# Substitutions in a minibinder designed against CheW

The target was the chemotaxis protein CheW.

Target sequence: MSTQYVTFRIGEALYGVEVMRISETLGHHARTPVPLAPVGIAGLVNLRGQVVMTVDLRPRLGLEALAADAESMMVVVEVADDSISLLVDEVGEVLTLDEEQFESPPETLGAQSRELITGAFKLDQGLLLTLDVDAALAA

Starting binder: GFSELIRAAARALERRSDFDLDDIVNAIASIVPYIERVNGDAGNKMTREEARELARREIEEWKREQQ

Predicted complex (target, then binder):
Amino acid sequence: MSTQYVTFRIGEALYGVEVMRISETLGHHARTPVPLAPVGIAGLVNLRGQVVMTVDLRPRLGLEALAADAESMMVVVEVADDSISLLVDEVGEVLTLDEEQFESPPETLGAQSRELITGAFKLDQGLLLTLDVDAALAA
Amino acid sequence: GFSELIRAAARALERRSDFDLDDIVNAIASIVPYIERVNGDAGNKMTREEARELARREIEEWKREQQ
């Protein structure tokens, strides 16, 4: 059985999310801060009349948070009937991967990052980490 | 908490023509489980729909307090 993944980079790592969870990928949009929002809530964007919250997962992945005015690409995911925009460094190719080659998350991941990762695929040029959007955004 | 976040957002963004207050409420409600996890309130599990209802009431109350 093969599954399609939208791929994207955050920091030095490549992540994937099943294409069925993605509504679109976008270039940079300016974000409007929300006062008192906790770390990782990067502000609001208006996407063709739809207001969507943006989330920066870098702190949960052990990385420094994205600067408020930094340019970033967006991957819009669907979680429990809501659209939420993930801030990513780059959007990669859509890959078709054989689920028989799906592996457990690497043992080198920290405990907190492991909460967000369902597994991995070995690619020719590195590891693809499959992101658990429900764990990341829905708990 | 969540009530403070909603009221702060309403105060900051109420006059922005690019953001309807209903849209702001819906966007903030969409990440309530994330907010609860980050703030350590994991035992207080409000659904997204409960969050929308609470946020709507907070906005209505806030509007009455302004006028």
């Amino acid at each position: 059985m093969s599954t399609q993944y939208v791929t994207f980079r955050i920091g030095e790592a490549l992540y994937g999310v099943e294409v069925m969870r993605i509504s679109e990928t976008l270039g940079h949009h300016a974000r409007t801060p929300v006062p008192l929002a906790p770390v990782g809530i990067a502000g609001l964007v208006n996407l063709r009349g739809q207001v969507v919250m943006t989330v920066d997962l870098r702190p949960r992945l052990g990385l420094e948070a994205l600067a408020a005015d930094a340019e970033s690409m967006m991957v819009v995911v669907e979680v429990a009937d809501d659209s939420i925009s993930l801030l990513v460094d780059e959007v990669g190719e859509v890959l078709t991967l054989d689920e028989e080659q799906f592996e457990s998350p690497p043992e080198t991941l920290g405990a907190q990052s492991r909460e967000l990762i369902t597994g991995a695929f070995k690619l020719d040029q590195g590891l693809l980490l499959t992101l658990d959007v429900d764990a990341a955004l829905a708990a | 908490g969540f009530s403070e976040l909603i009221r702060a957002a309403a105060r900051a963004l109420e006059r922005r023509s690019d953001f309807d207050l209903d849209d702001i409420v819906n966007a903030i409600a969409s990440i309530v489980p994330y907010i609860e996890r980050v703030n350590g309130d994991a035992g207080n599990k409000m659904t997204r729909e409960e969050a929308r209802e609470l946020a709507r009431r907070e906005i209505e109350e806030w509007k009455r307090e302004q006028q």

All structures were predicted, and every effect on binding was estimated from those models rather than measured.

## Binder helix 1 and the contacts with target Asp82

The first mutant had valine in place of Ala8, leucine in place of Ala27 and histidine in place of Arg52, and it ranked far lower than the starting design, the initial incumbent. It could not be placed reliably on CheW. Both binder alanines had faced hydrophobic target residues, so larger side chains may have crowded them. Histidine, short and mostly neutral, was also unlikely to preserve Arg52's salt bridge with target Asp82.

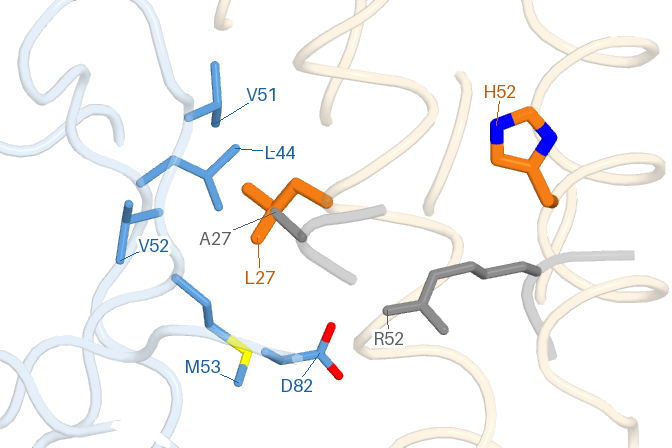
Leucine in place of Ala27 and histidine in place of Arg52 near target Leu44, Val51, Met53 and Asp82, with old side chains gray, new ones orange and target residues blue. Each close-up shows one of several predicted models, with close polar atoms joined by dashes; the text goes by what most predictions agree on, which may be fewer bonds.

With tyrosine in place of Ala12, glutamate in place of Asp18 and glutamine in place of Arg48, predicted binding was greatly reduced. No dependable complex emerged. Binder Ala12 had rested against target Pro35, and Asp18 had made a backbone hydrogen bond to target Asn46. Neutral glutamine could not reproduce Arg48's salt bridge with target Asp82, one possible cause.

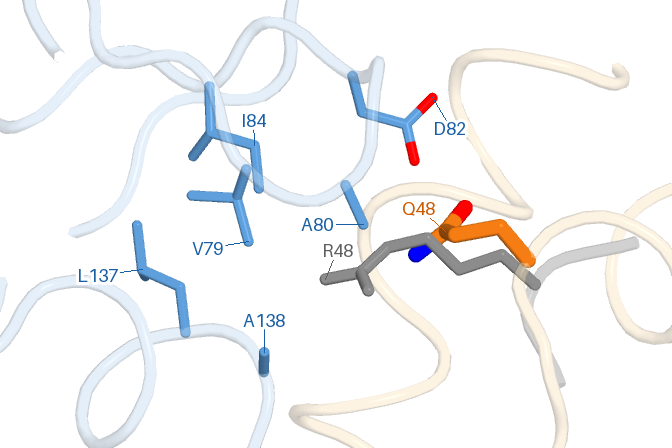
Glutamine in place of Arg48, overlaid on the earlier pose near target Asp82, Ile84 and Leu137.

Tyrosine in place of Ala12, leucine in place of Ile35 and aspartate in place of Asn39 came out far behind in the prediction. The binding mode was again uncertain. Binder Asn39 had lacked a consistent partner, so likelier causes were the bulky ring beside target Pro35 or the reshaping of Ile35, which had touched target Pro38.

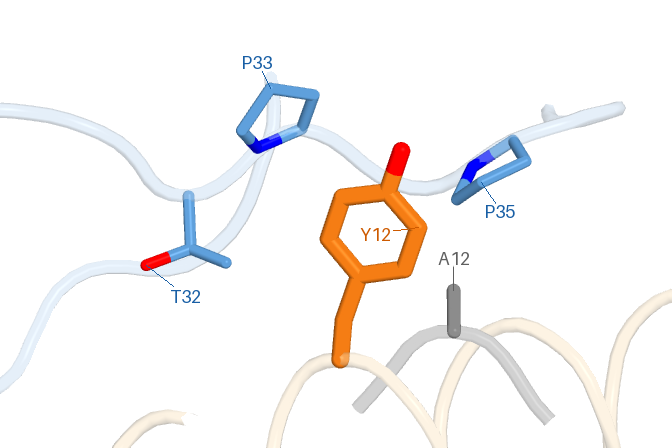
Tyrosine in place of Ala12 beside target Thr32, Pro33 and Pro35.

A mutant with alanine in place of Leu5, leucine in place of Asp18 and alanine in place of Val38 was far inferior by the score. Its position was unresolved. Binder Leu5 had covered target Leu36 and Ala37, while Val38 only grazed target Val39, so trimming the leucine plausibly cost more hydrophobic contact.

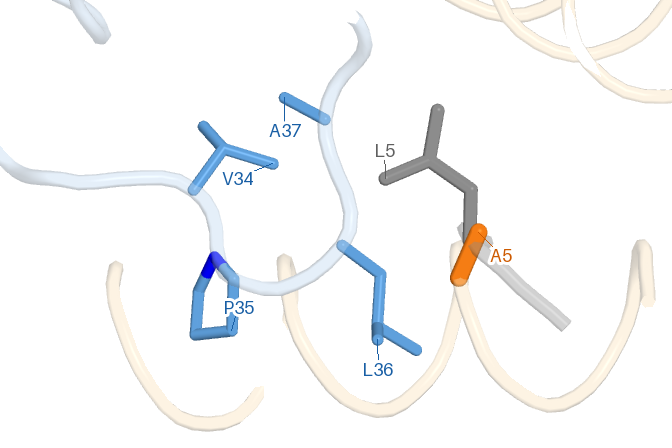
Alanine in place of Leu5 near target Val34, Pro35, Leu36 and Ala37.

Glycine in place of Ala8, phenylalanine in place of Ala12 and lysine in place of Arg52 ranked lower. Contacts thinned at each site. Glycine lost target Leu36 and scarcely reached Pro35, the phenylalanine only brushed target Pro33, and lysine lost the salt bridge to target Asp82 despite keeping the charge.

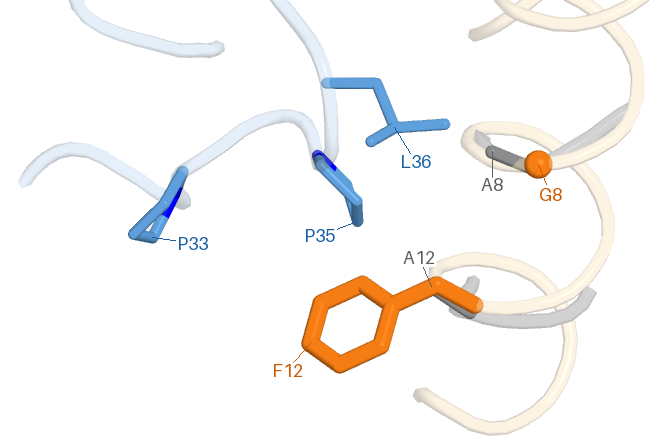
Phenylalanine in place of Ala12 and glycine in place of Ala8 near target Pro33, Pro35 and Leu36.

## The loop after binder helix 1

Predicted binding was reduced with tyrosine in place of Phe19 and glutamate in place of Asp41. Binder Phe19 had lain against target Thr32, Leu44 and Val51. Tyrosine added a hydrogen bond to Thr32 but gave up Leu44, perhaps a poor trade in this pose, and binder Tyr34 lost target Arg60. Neither acid at binder position 41 made lasting contact.

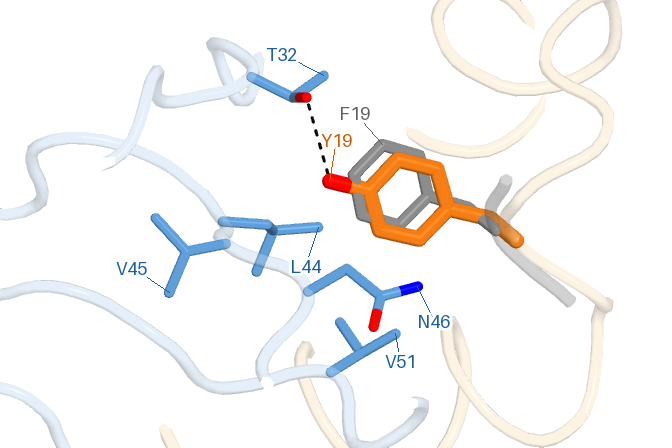
Tyrosine in place of Phe19 among target Thr32, Leu44, Asn46 and Val51.

The next mutant, with aspartate in place of Arg16, tyrosine in place of Phe19 and lysine in place of Arg48, fell far behind in the prediction. It had no trustworthy placement. Binder Arg16 had been marginal, and Tyr19 had docked before, which pointed tentatively to position 48. Lysine lacks the broad guanidinium group with which arginine can grip target Asp82.

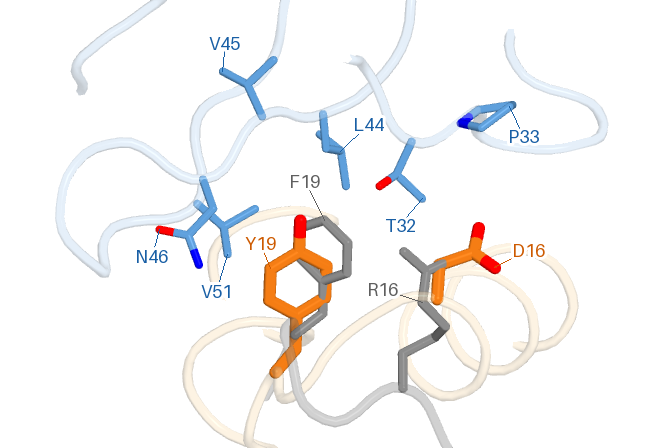
Tyrosine in place of Phe19 and aspartate in place of Arg16 near target Thr32, Leu44 and Val51.

Lysine in place of Phe19 and tyrosine in place of Arg52 ranked far lower. The model settled on no clear arrangement. The substitutions put a charge where a ring had covered target Leu44 and Val51, and removed a charge that had paired with target Asp82. Either could have been responsible.

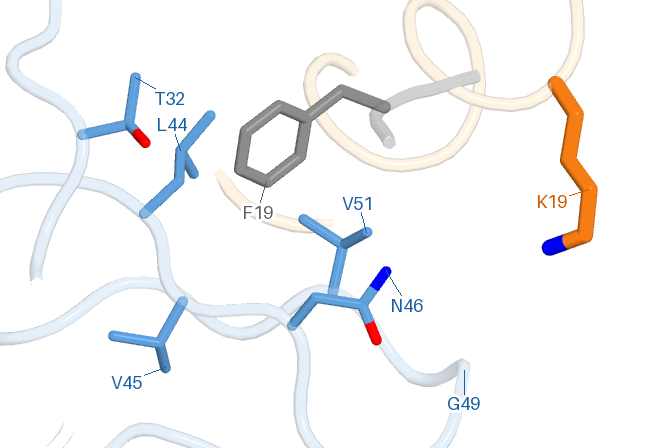
Lysine in place of Phe19, overlaid on the earlier pose near target Thr32, Leu44 and Val51.

Tyrosine in place of Phe19, leucine in place of Ser30 and histidine in place of Pro33 left predicted binding essentially unchanged, and the incumbent stayed. Tyrosine lay against target Asn46 and Val51, leucine kept contact with target Asp82, and histidine only skimmed target Ala138. Binder Leu13 and Ala27 gained target Leu44, while binder Tyr34 lost target Val39 and Arg60, so gains and losses may have cancelled.

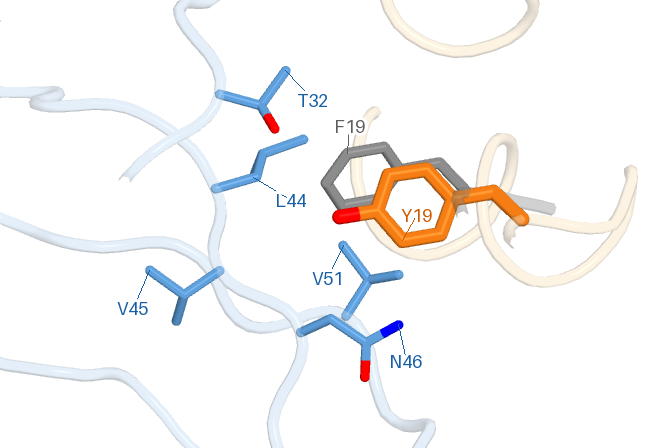
Tyrosine in place of Phe19 near target Leu44, Asn46 and Val51.

## Binder helix 2 and its neighbours

Glutamate in place of Arg16 together with valine in place of Ile31 was inferior by the score. Binder position 16 remained peripheral, and valine kept the isoleucine's partners, target Ile41, Met53 and Ile84. The smaller side chain may have filled this site less well in this pose, but the contacts gave no clear explanation.

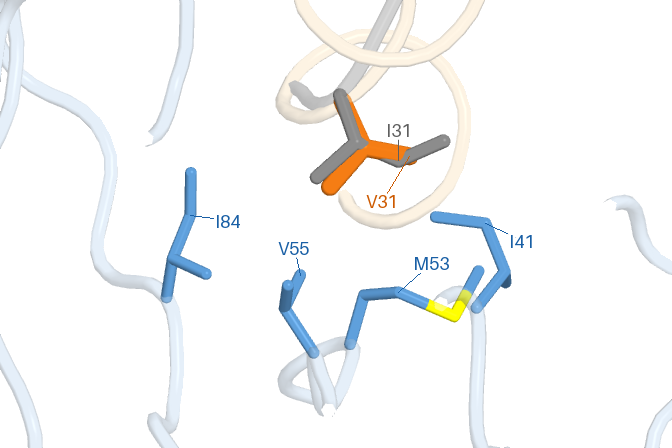
Valine in place of Ile31 against target Ile41, Met53, Val55 and Ile84.

A mutant with serine in place of Arg16 and alanine in place of Pro33 ranked about level with the incumbent and was not kept. The binder shifted, moving position 33 from target Ala138 to Ala139, while serine stayed marginal. Binder Leu13 gained target Leu44 and Val51, and Phe19 gained target Asn46, but binder Ala8, Ala12 and Asp18 lost contacts.

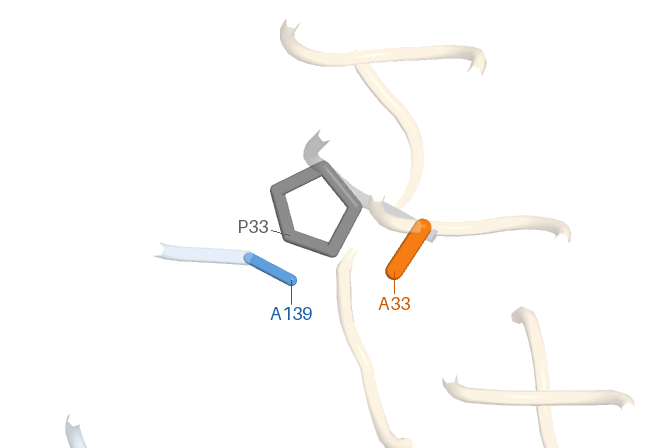
Alanine in place of Pro33 near target Ala139, with the old binder overlaid on the new pose.

Predicted binding dropped sharply with phenylalanine in place of Arg37, alanine in place of Arg48 and lysine in place of Arg52. No credible pose remained. Removing binder Arg37 ended its possible repulsion from target Arg60, but also its salt bridge with target Glu115. Losing both arginines that had paired with target Asp82 probably added to the cost.

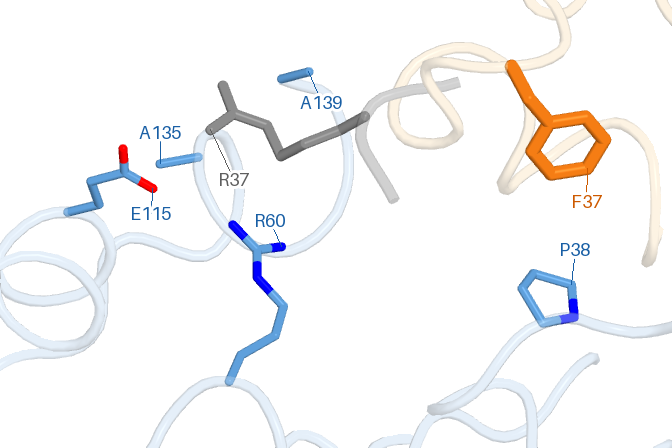
Phenylalanine in place of Arg37, overlaid on the earlier pose near target Arg60, Glu115 and Ala135.

Threonine in place of Asp23 and histidine in place of Pro33 came out ahead in the prediction, and this mutant became the incumbent. Threonine kept contact with target Val51, and its uncharged, methyl-bearing side chain plausibly suited that hydrophobic partner better. Histidine lost target Ala138 and found no regular partner. Binder Leu13 and Phe19 gained the same contacts as in the Ser16/Ala33 mutant, which had only drawn level, so that rearrangement alone did not explain the result.

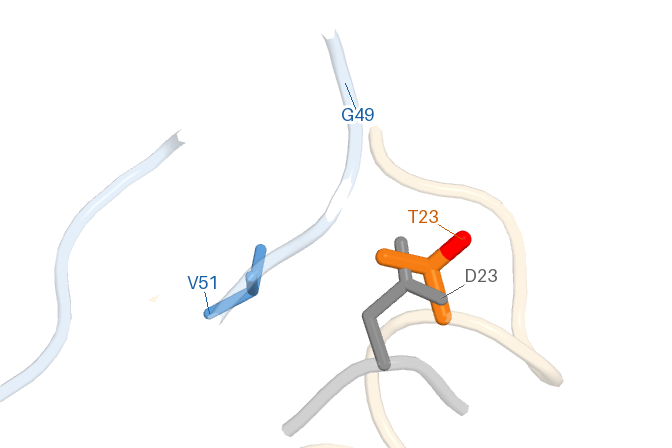
Threonine in place of Asp23 beside target Gly49 and Val51.

Against this incumbent, lysine in place of Tyr34, methionine in place of Ile35 and glutamine in place of Arg48 ranked far lower. The complex became uncertain. Binder Tyr34 now lay among target Ile41, Met53, Val55 and Leu137, an unpromising setting for a charge. Binder Ile35 had covered target Pro38 and Ile41, and the Arg48 salt bridge was removed as well.

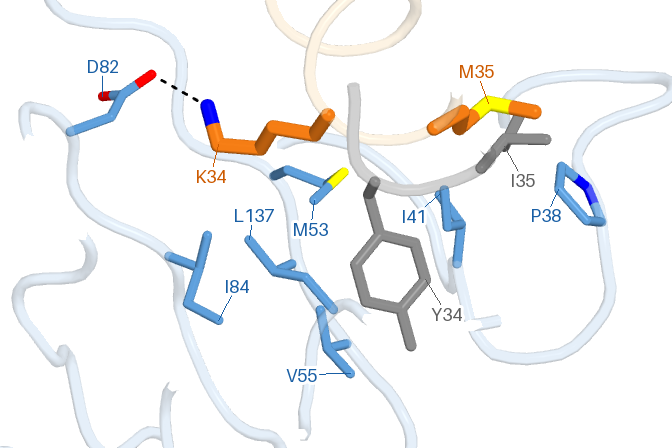
Lysine in place of Tyr34 and methionine in place of Ile35 near target Pro38, Ile41, Met53 and Leu137.

Arginine in place of Leu5, tryptophan in place of Tyr34 and tyrosine in place of Arg37 proved far inferior by the score. No reliable docking was found. The new arginine brought charge to target Leu36 and Ala37, and tryptophan may have been too large for the tyrosine's site. The effect at binder position 37, previously against target Ala138, could not be separated.

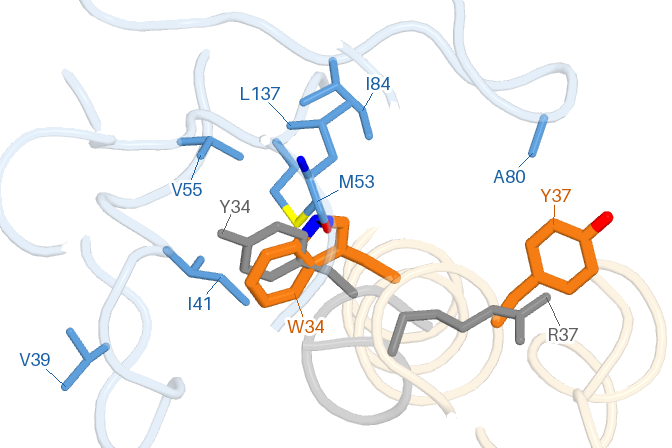
Tryptophan in place of Tyr34 and tyrosine in place of Arg37 near target Ile41, Met53, Val55 and Leu137.

## The surface around target Thr32, Met53 and Asp82

With glutamate in place of Arg16, tyrosine in place of Phe19 and valine in place of Ile31, predicted binding was improved, and the mutant was carried forward. Glutamate hydrogen-bonded to target Thr32, which arginine had only grazed. Tyrosine kept the ring's contacts and added a hydrogen bond to target Asn46. Valine retained target Val34 and Met53 but lost Leu44, and binder Tyr34 gained a hydrogen bond to target Arg60. All three substitutions had appeared in lower-ranking mutants of the starting design, so their value apparently depended on the combination or on the altered pose.

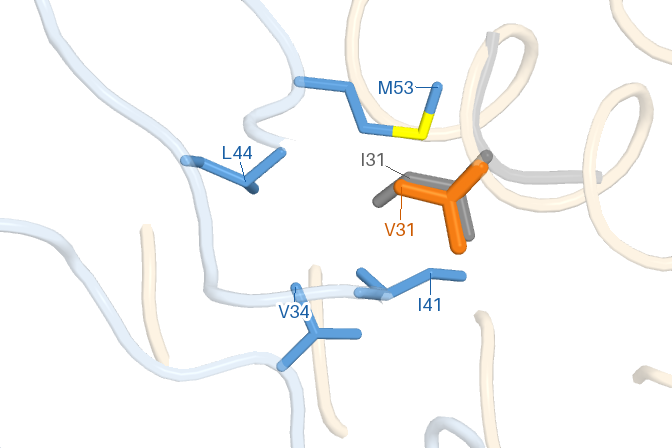
Valine in place of Ile31 among target Val34, Ile41, Leu44 and Met53.

Glutamine in place of Ser30, tryptophan in place of Arg37 and phenylalanine in place of Asn39 ranked higher and took over as the incumbent. Serine had hydrogen-bonded to target Asp82, whereas the longer glutamine reached the backbone of target Met53 and Ser83. Tryptophan lay over target Ala135 and Ala138 and hydrogen-bonded to the Ala135 backbone. Phenylalanine covered target Pro38, which asparagine had hardly reached. Binder Arg48 also gained hydrogen bonds to the backbone of target Leu137 and Ala138. No single substitution could be credited.

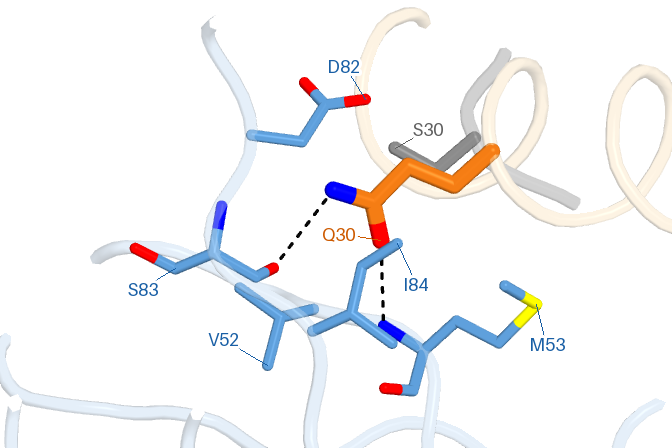
Glutamine in place of Ser30 near target Met53, Asp82, Ser83 and Ile84.

Lysine in place of Leu13, methionine in place of Ile35 and glutamate in place of Arg48 greatly reduced predicted binding. The binder's placement was indeterminate. Glutamate probably repelled target Asp82 and could not donate the arginine's hydrogen bonds. Lysine also introduced charge where binder Leu13 had met target Thr32 and Leu44, and methionine altered the side chain against target Pro38.

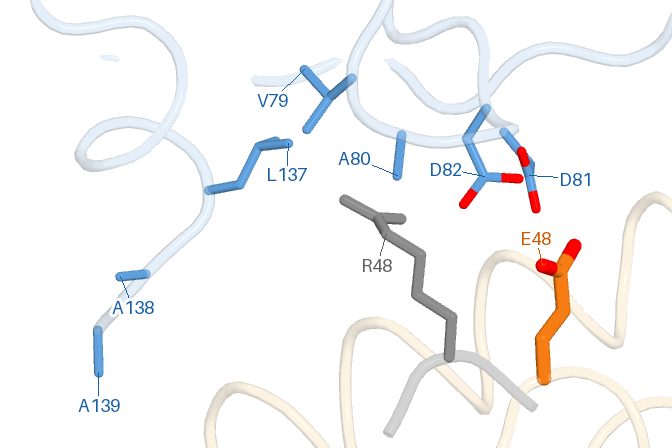
Glutamate in place of Arg48 near target Ala80, Asp82, Leu137 and Ala138.

A mutant with alanine in place of Glu16 and phenylalanine in place of Gln30 came out behind in the prediction. Alanine lost the hydrogen bond to target Thr32. Phenylalanine touched target Asp82 and Ile84 but could not replace glutamine's bonds to the target backbone. Binder Trp37 and Arg48 also lost hydrogen bonds, suggesting that added bulk did not compensate for polar anchoring.

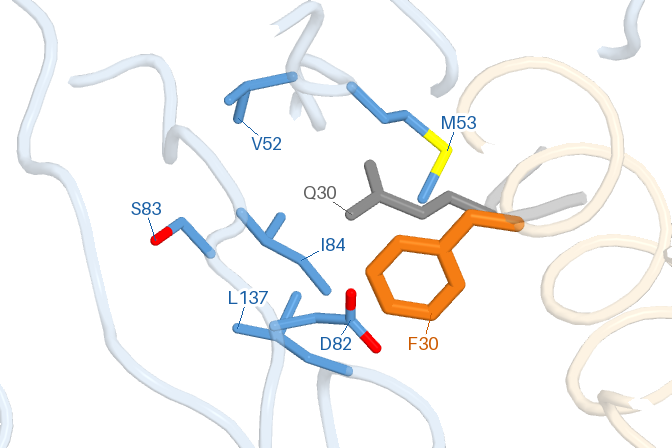
Phenylalanine in place of Gln30 near target Met53, Asp82, Ser83 and Ile84.

## The interface as a whole

The best design carried Glu16, Tyr19, Thr23, Gln30, Val31, His33, Trp37 and Phe39. It ranked far higher than the start, and its interface was predicted with confidence.

Final binder: GFSELIRAAARALERESDYDLDTIVNAIAQVVHYIEWVFGDAGNKMTREEARELARREIEEWKREQQ

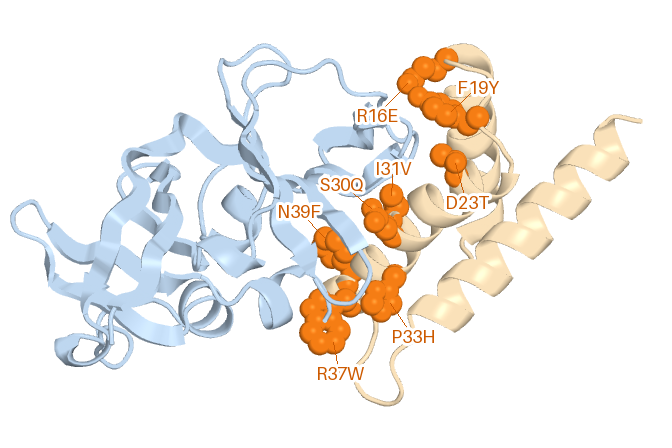
The final complex, with the target pale blue, the binder pale orange and side chains that differ from the start as orange spheres.

Because substitutions always came in groups, the preferences at single positions were inferences. The predictions favored hydrophobic cover of the target's Val34 to Pro38 loop by binder Leu5, a small Ala8, Ile35 and Phe39. They also favored uncharged side chains at binder positions 13, 19, 23 and 27 over target Leu44 and Val51. At the centre, binder Val31 met target Met53, and Tyr34 lay among target Ile41, Met53, Val55 and Leu137.

Polar anchors surrounded this core: binder Glu16 to target Thr32, Tyr19 to target Asn46, Gln30 to the target backbone at Met53 and Ser83, and Trp37 to the backbone of target Ala135. Binder Arg48 paired with target Asp82, and every mutant that replaced it ranked far lower. The predictions argued against losing that arginine, placing lysine or arginine at binder positions 5, 13, 19 or 34, reshaping Ile35, or putting an aromatic ring at binder position 12.